A minibinder against a bacterial DUF3782 domain-containing protein

The target is a bacterial DUF3782 domain-containing protein, possibly a single domain of it.

Target sequence: MKKSDFDELKAIVHELAVAQQRTEMRVEELAEAQKRTEMRVEELATAMGKLAEAQQRTEMRVEELAEAQKRTEMRVEELATAMGKLAEAQQRTDTRLESFERRFMVQTGALGARWGLSSEEAFRQGMRAILQDVGFTAERFLAMDTTGHVFGRPEQIELDVVVKNGRVLVIELKSSLDKAHVYSFARKVEFYAQHTGRQVSRQLIIAPYVDKRAEEVAAQLGVEICTDIQTLA

Starting binder: DLKELLSLLVKFFGLGLRIPRLMRRIRRISARERSSGSDSPRARRRISRIEDEIETTLKALSEVRSQILRFAR

All structures here are computed, and every effect on binding is a prediction drawn from them, not a measurement.

The first mutant makes the swaps L17M, I26F and L58V in the starting binder, which serves as the template, or best design so far. L17 rests on target F123 and S175, I26 on target L97, and L58 on target F100, R103 and F104. Predicted engagement of the target wanes sharply, and no reliable binding arrangement emerges. Valine may be too short for the aromatic patch, or phenylalanine too bulky beside target L97.

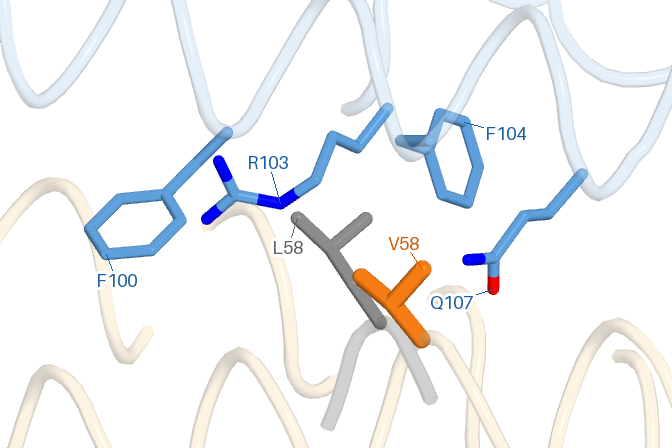
L58V beside target F100, R103 and F104, with the old side chain in gray, the new one in orange and target residues in blue. These views use one predicted model apiece and draw its polar contacts as dashes; the description keeps to bonds found in a majority of the models.

The next mutant combines K11M, F12I and E51R. K11 grazes target D228, F12 lies against target T108 and I130, and E51 touches target F100 and forms a salt bridge with target R96. The swaps greatly destabilize the modelled complex, leaving its geometry uncertain. Arginine at 51 would face another positive charge, a plausible cause alongside the loss of the F12 ring.

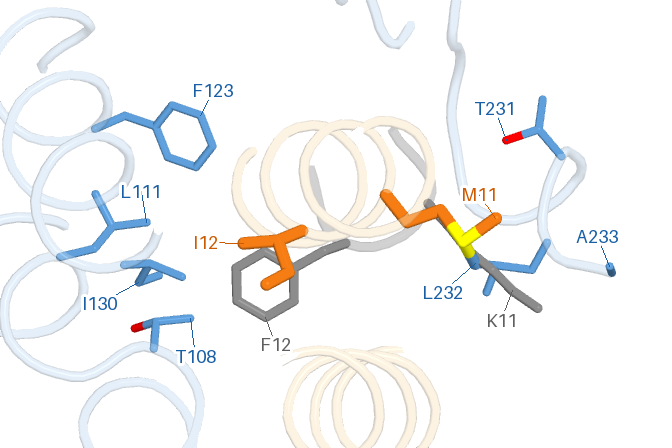
F12I and K11M near target T108, L111, F123 and I130.

Here I19E, E51Y and L61F are examined. I19 contacts target F104, E51 target R96 and F100, and L61 target Q107. Predicted binding is strongly diminished, with no trustworthy placement of the binder. Glutamate at 19 would bring a charge against an aromatic ring, which may be costly, though either new ring could also fit poorly.

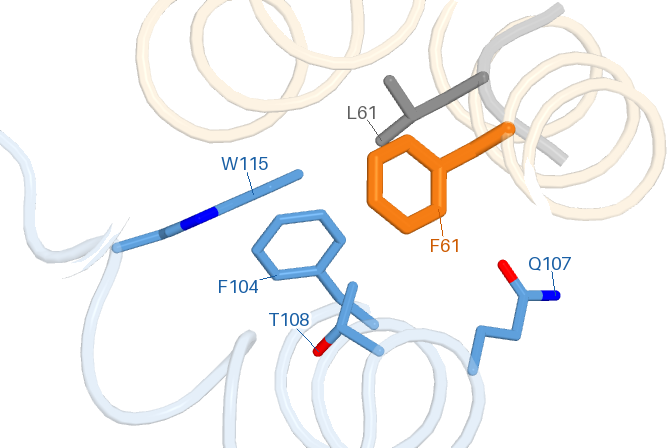
L61F with target F104, Q107, T108 and W115.

L17M returns, now with D39V and L61M. L17 sits on target F123 and S175, the loop residue D39 on target L86, and L61 on target Q107. Here the swaps raise predicted binding, and the mutant becomes the template. M17 touches target F123 and P208, V39 target K85 and L86, and M61 target F104. Valine probably suits a leucine neighbor better than aspartate does, and flexible methionine can mold itself to aromatic rings. L17M alone evidently does not explain the first mutant's result.

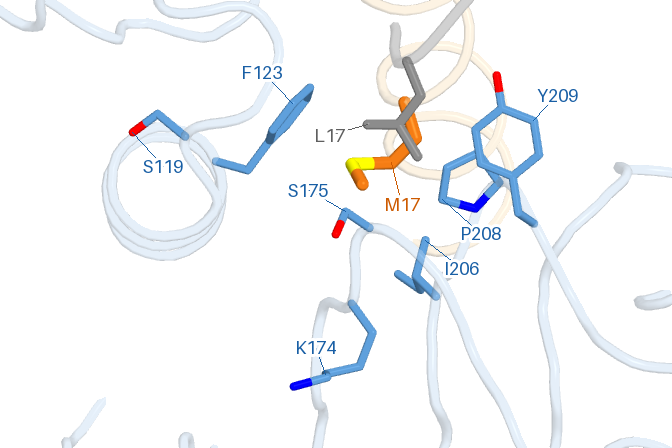
L17M among target F123, S175, P208 and Y209.

S7T, V10A, F13M and M23F come next. In the template, S7 has no stable partner, V10 meets target C226 and L232, F13 target G126, M127 and I206, and M23 target L97, F100 and E101. Per the model, binding moves upward, and all four swaps are carried forward. T7 and A10 only brush the target, M13 settles against target F123, L173, S175 and P208, and F23 keeps the partners of M23. Smaller or more pliable residues at 10 and 13 may let the first helix seat better, while F23 offers a broad face to a hydrophobic patch.

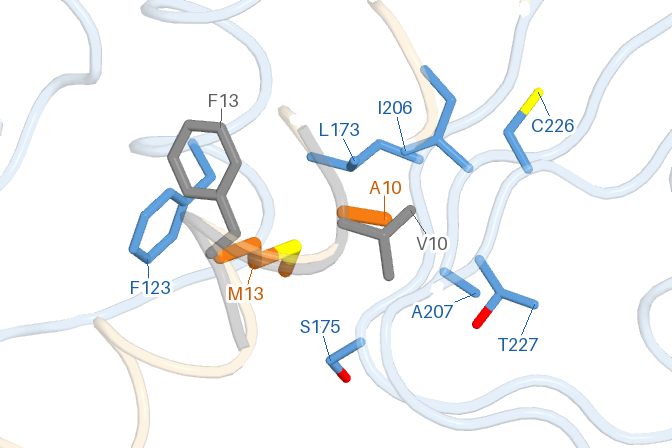
F13M and V10A near target F123, L173, I206 and C226, with the old binder overlaid on the new pose.

The following mutant carries P20E, E51F and L69Q. Neither P20 nor L69 holds a lasting contact in the template, while E51 pairs with target R96 and touches target F100. Modelled engagement intensifies, making this the new template. E20 lies along target F104 and L117, F51 spreads across target T93, R96, L97 and F100, and Q69 hydrogen-bonds to the backbone of target A110. The ring's packing may outweigh the lost salt bridge, and removing a mid-helix proline should steady the binder.

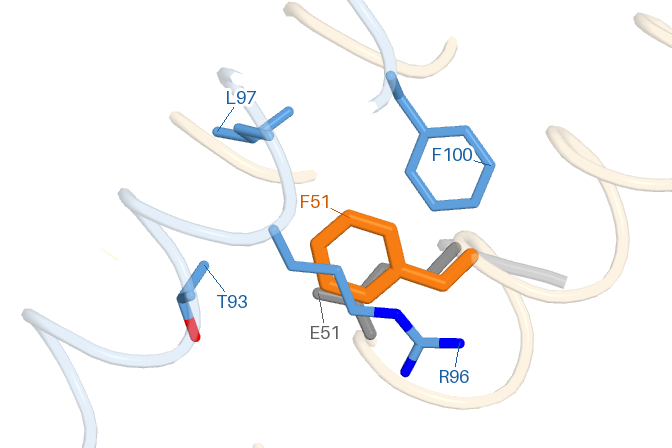
E51F against target T93, R96, L97 and F100.

L9D, R27A, F51Y and R65S are tried together. L9 skirts target W115, F123, M127 and I130, and R27 touches target L97 and forms a salt bridge with target E101. F51 covers the patch around target F100, while R65 hydrogen-bonds to target Q107 and leans on target A110 and L111. The predicted complex is severely destabilized, and the binder cannot be placed with confidence. Aspartate in hydrophobic surroundings is a likely cause, as is losing both arginines. Tyrosine at 51 has again appeared in a losing mutant, but never by itself.

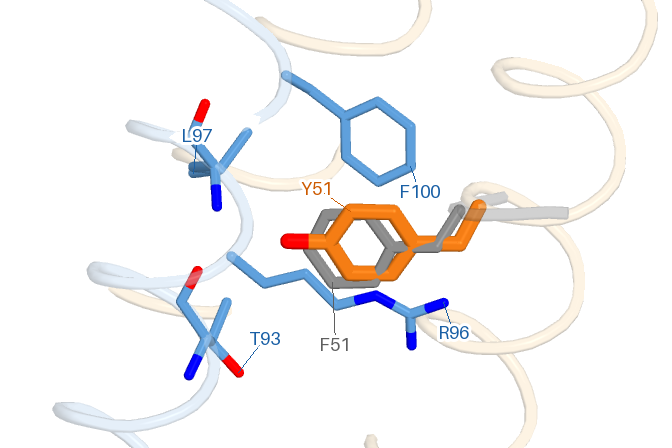
F51Y near target T93, R96, L97 and F100, with the mutant overlaid on the earlier design's pose.

Here L9F, K11R and R65V are examined. L9 lightly touches the hydrophobic cluster around target M127, K11 rests on target D228, and R65 binds target Q107. Computed binding is much diminished. F9 presses on target W115, M127, I130 and L131, R11 forms a salt bridge with target D228, and V65 touches target T108 and L111 without the hydrogen bond. Binder E20 and F23 both leave target F104, so the larger ring may push the helix out of position.

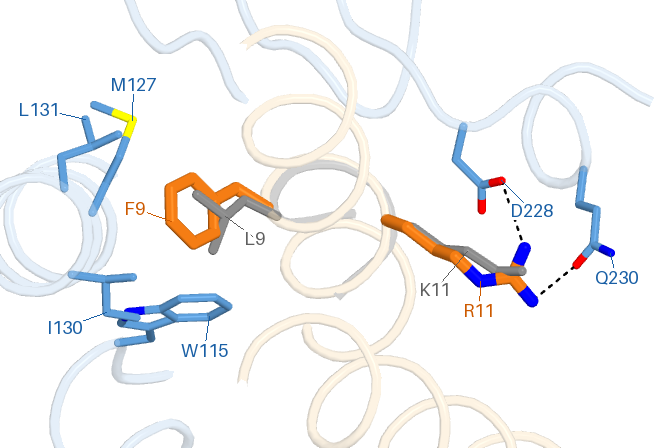
L9F and K11R with target W115, M127, I130, L131 and D228.

Another mutant restores the proline with E20P and adds E33D and V39A. E20 contacts target F104 and L117, E33 touches target L86 and hydrogen-bonds to target Q90, and V39 sits on target K85 and L86. Here predicted binding drops steeply. P20 keeps only target F104, A39 keeps only target L86, and D33 merely grazes its former partners. These shorter side chains seem to lack the necessary reach.

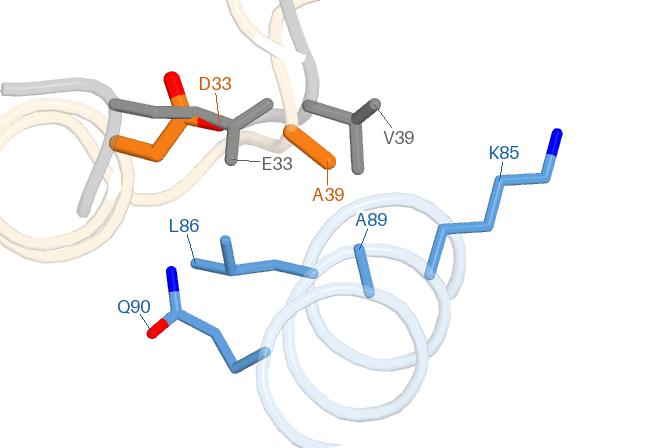
V39A and E33D beside target K85, L86, A89 and Q90.

F23D, E33H and I54V follow. F23 spans target L97, F100, E101 and F104, E33 engages target L86 and Q90, and I54 contacts target F100. Per the model, binding moves far downward. D23 retains only target F100, H33 has no regular partner, and V54 still reaches target F100. The likeliest cost is trading an aromatic ring for a negative charge on a hydrophobic surface, close to target E101.

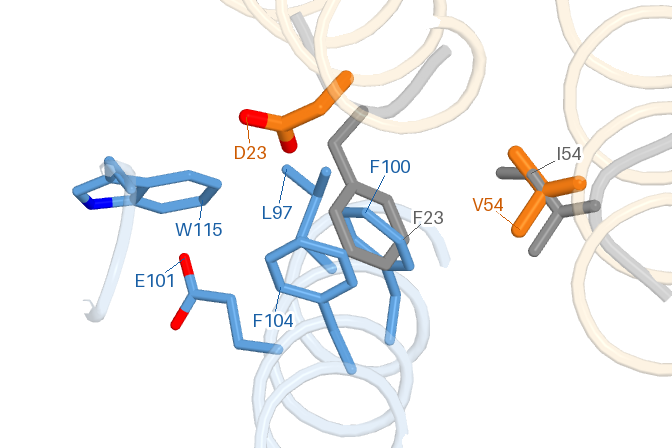
F23D and I54V near target L97, F100, E101 and F104.

The next swaps are L5D, L6H and M61L. L5 lies on target I130 and V134, L6 on target L131, I206 and C226, and M61 on target F104. Predicted engagement wanes greatly. D5 moves to target F136 and a salt bridge with target K164, H6 only skims target F136, L169 and R202, and L61 stays on target F104. The polar replacements appear to draw the start of the helix off its hydrophobic seat, and the new salt bridge does not make up for it.

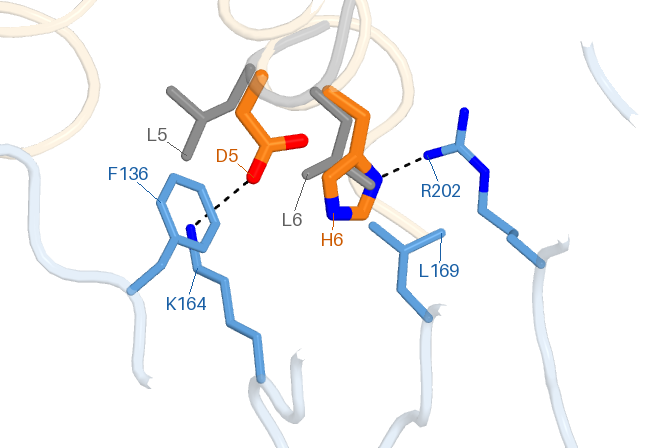
L6H and L5D with target F136, K164, L169 and R202, with the old binder overlaid on the new pose.

K11R and E33D are now combined with R34S. K11 touches target D228, E33 touches target L86, and both E33 and R34 hydrogen-bond to target Q90, which R34 also lies against. The swaps strongly destabilize the computed complex. R11 again gains its salt bridge, but D33 loses its hydrogen bond, and S34 keeps a hydrogen bond without the packing. Binder R44 also lets go of the backbone of target A89, suggesting that this end of the interface loosens.

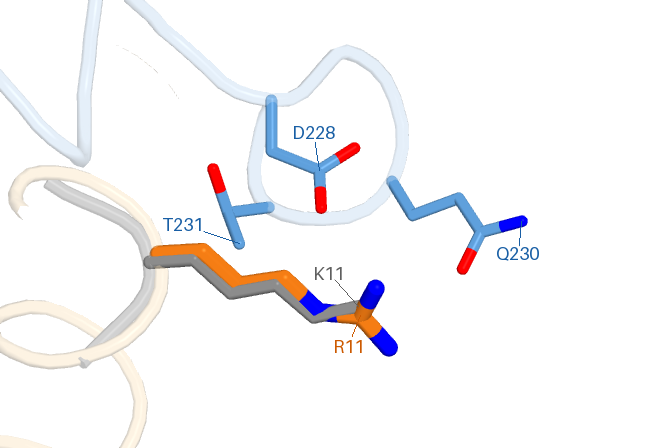
K11R near target D228, Q230 and T231.

Here R18P, R44M and Q69F are examined. R18 brushes target Y209, R44 hydrogen-bonds to target T93 and the backbone of target A89, and Q69 to the backbone of target A110. Binding is expected to be greatly diminished. P18 makes no lasting contact, M44 just grazes target A89, and F69 rests on target A110 and L111. Neither methionine nor phenylalanine can replace those side-chain hydrogen bonds, and proline may distort the first helix.

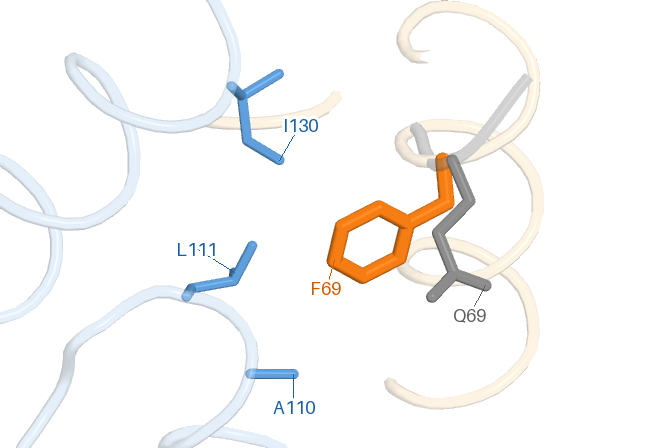
Q69F with target A110, L111 and I130.

A further mutant carries I19S, G37A and R44N. I19 contacts target F104, G37 passes close to target A82, M83 and L86, and R44 holds target A89 and T93. Here the swaps lower modelled binding by a wide margin. S19 still touches target F104, A37 skims target M83, and N44 scarcely reaches target A89. Together with R44M, this suggests that the position needs both length and a hydrogen-bond donor, though the loop may also miss glycine's flexibility.

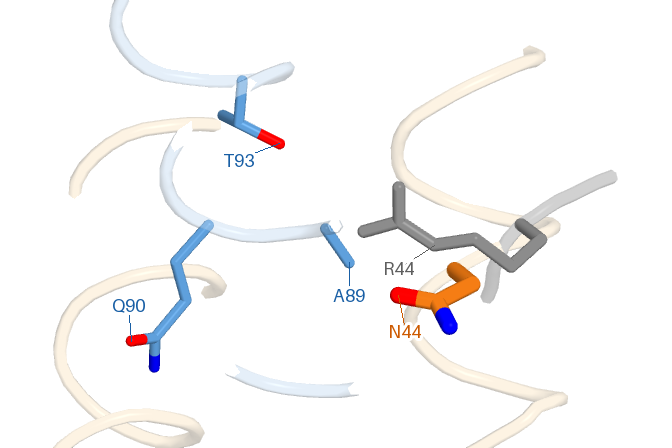
R44N beside target A89, Q90 and T93.

G37A is next joined by E20S and R65Q. G37 lightly touches the target around L86, E20 lies on target F104 and L117, and R65 engages target Q107, A110 and L111. Per the model, binding moves sharply downward. The binder shifts, leaving S20 and A37 without stable partners and Q65 on target Q55, far along the sequence from its old site. The longer side chains at 20 and 65 probably help hold the binder in place.

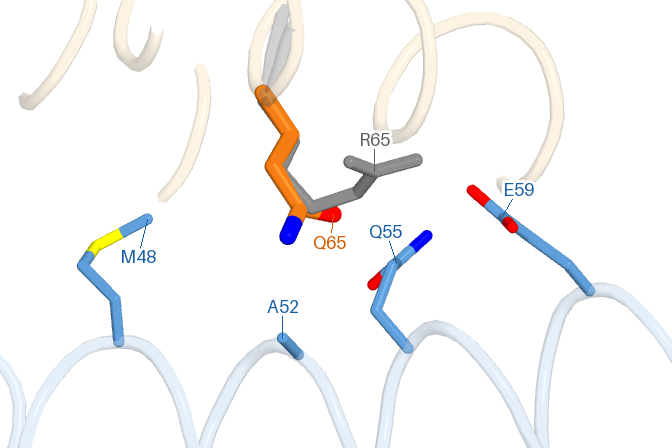
R65Q near target M48, A52, Q55 and E59, with the old binder overlaid on the new pose.

E33D is tried with S38T and E55S. E33 contacts target L86 and Q90, S38 grazes target A82 and L86, and E55 touches target F100 and forms a salt bridge with target R103. Computed engagement wanes drastically. None of the new residues holds a steady contact, and binder S30 loses its hydrogen bonds to target Q90. Shortening both glutamates plausibly removes polar anchors on each helix.

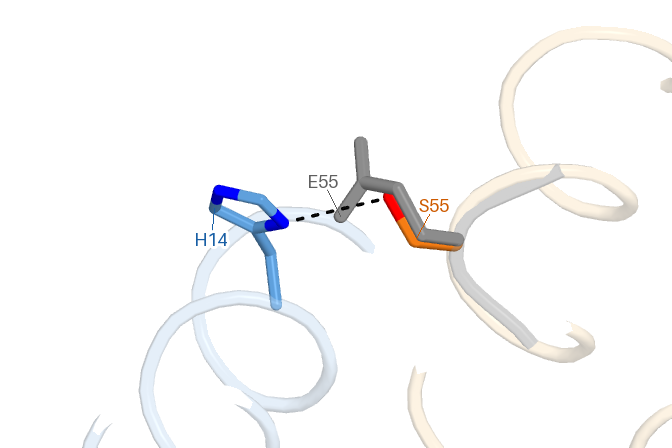
E55S with target H14, with the old binder overlaid on the new pose.

L5V, L6A and F71Y make up another mutant. L5 rests on target I130 and V134, L6 on target L131, I206 and C226, and F71 just reaches target V134. The swaps destabilize the predicted complex, though less severely than the set containing L5D and L6H. V5 makes only glancing contacts, A6 keeps target I206 and C226 but loses target L131, and Y71 settles on target V134. Smaller nonpolar residues probably suit this surface but underfill it.

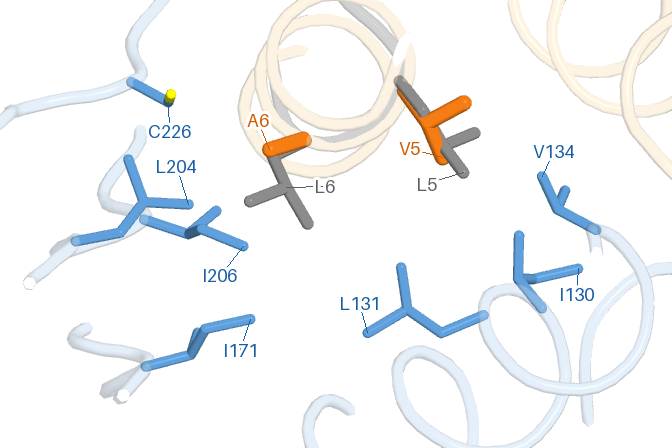
L6A and L5V among target I130, L131, V134, I206 and C226.

The best design overall is the template left by the sixth mutant, carrying S7T, V10A, F13M, L17M, P20E, M23F, D39V, E51F, L61M and L69Q. Its modelled interface is confident, and it is predicted to bind far better than the starting binder.

Final binder: DLKELLTLLAKFMGLGMRIERLFRRIRRISARERSSGSVSPRARRRISRIFDEIETTLKAMSEVRSQIQRFAR

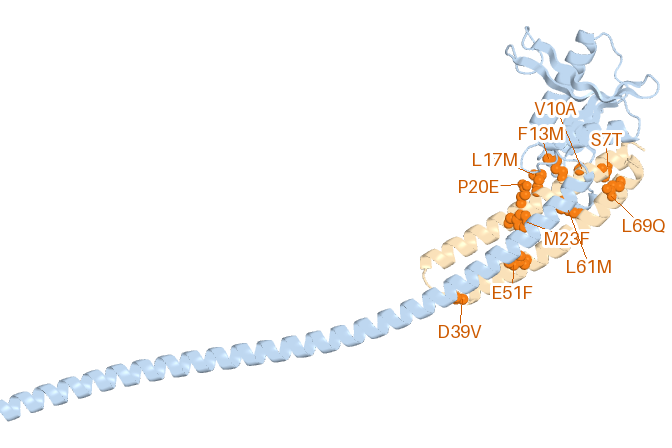
The whole final complex, with the target in pale blue, the binder in pale orange and side chains that differ from the start as orange spheres.

Since every swap comes in a group, the preferences at single positions are inferences. The predictions favor a binder that covers two hydrophobic regions. Target L97, F100 and F104 take phenylalanines at binder positions 23 and 51, supported by I19, I54, L58 and M61. The surface formed by target F123, I130, L131, L173 and I206 takes full-sized leucines at binder positions 5 and 6 and flexible methionine at 13, with binder F12 and M17 alongside.

Around these regions, the predictions favor long polar side chains. Binder R27 and E55 pair with target E101 and R103, binder E33 and R34 hold target Q90, and binder R44 holds target A89 and T93. Binder R65 and Q69 bond to target Q107 and A110, while binder E20 reaches target L117. The models argue against shortening these residues, placing charges on the hydrophobic contacts at 5, 9, 19 or 23, adding bulk at 9, or putting proline in the first helix.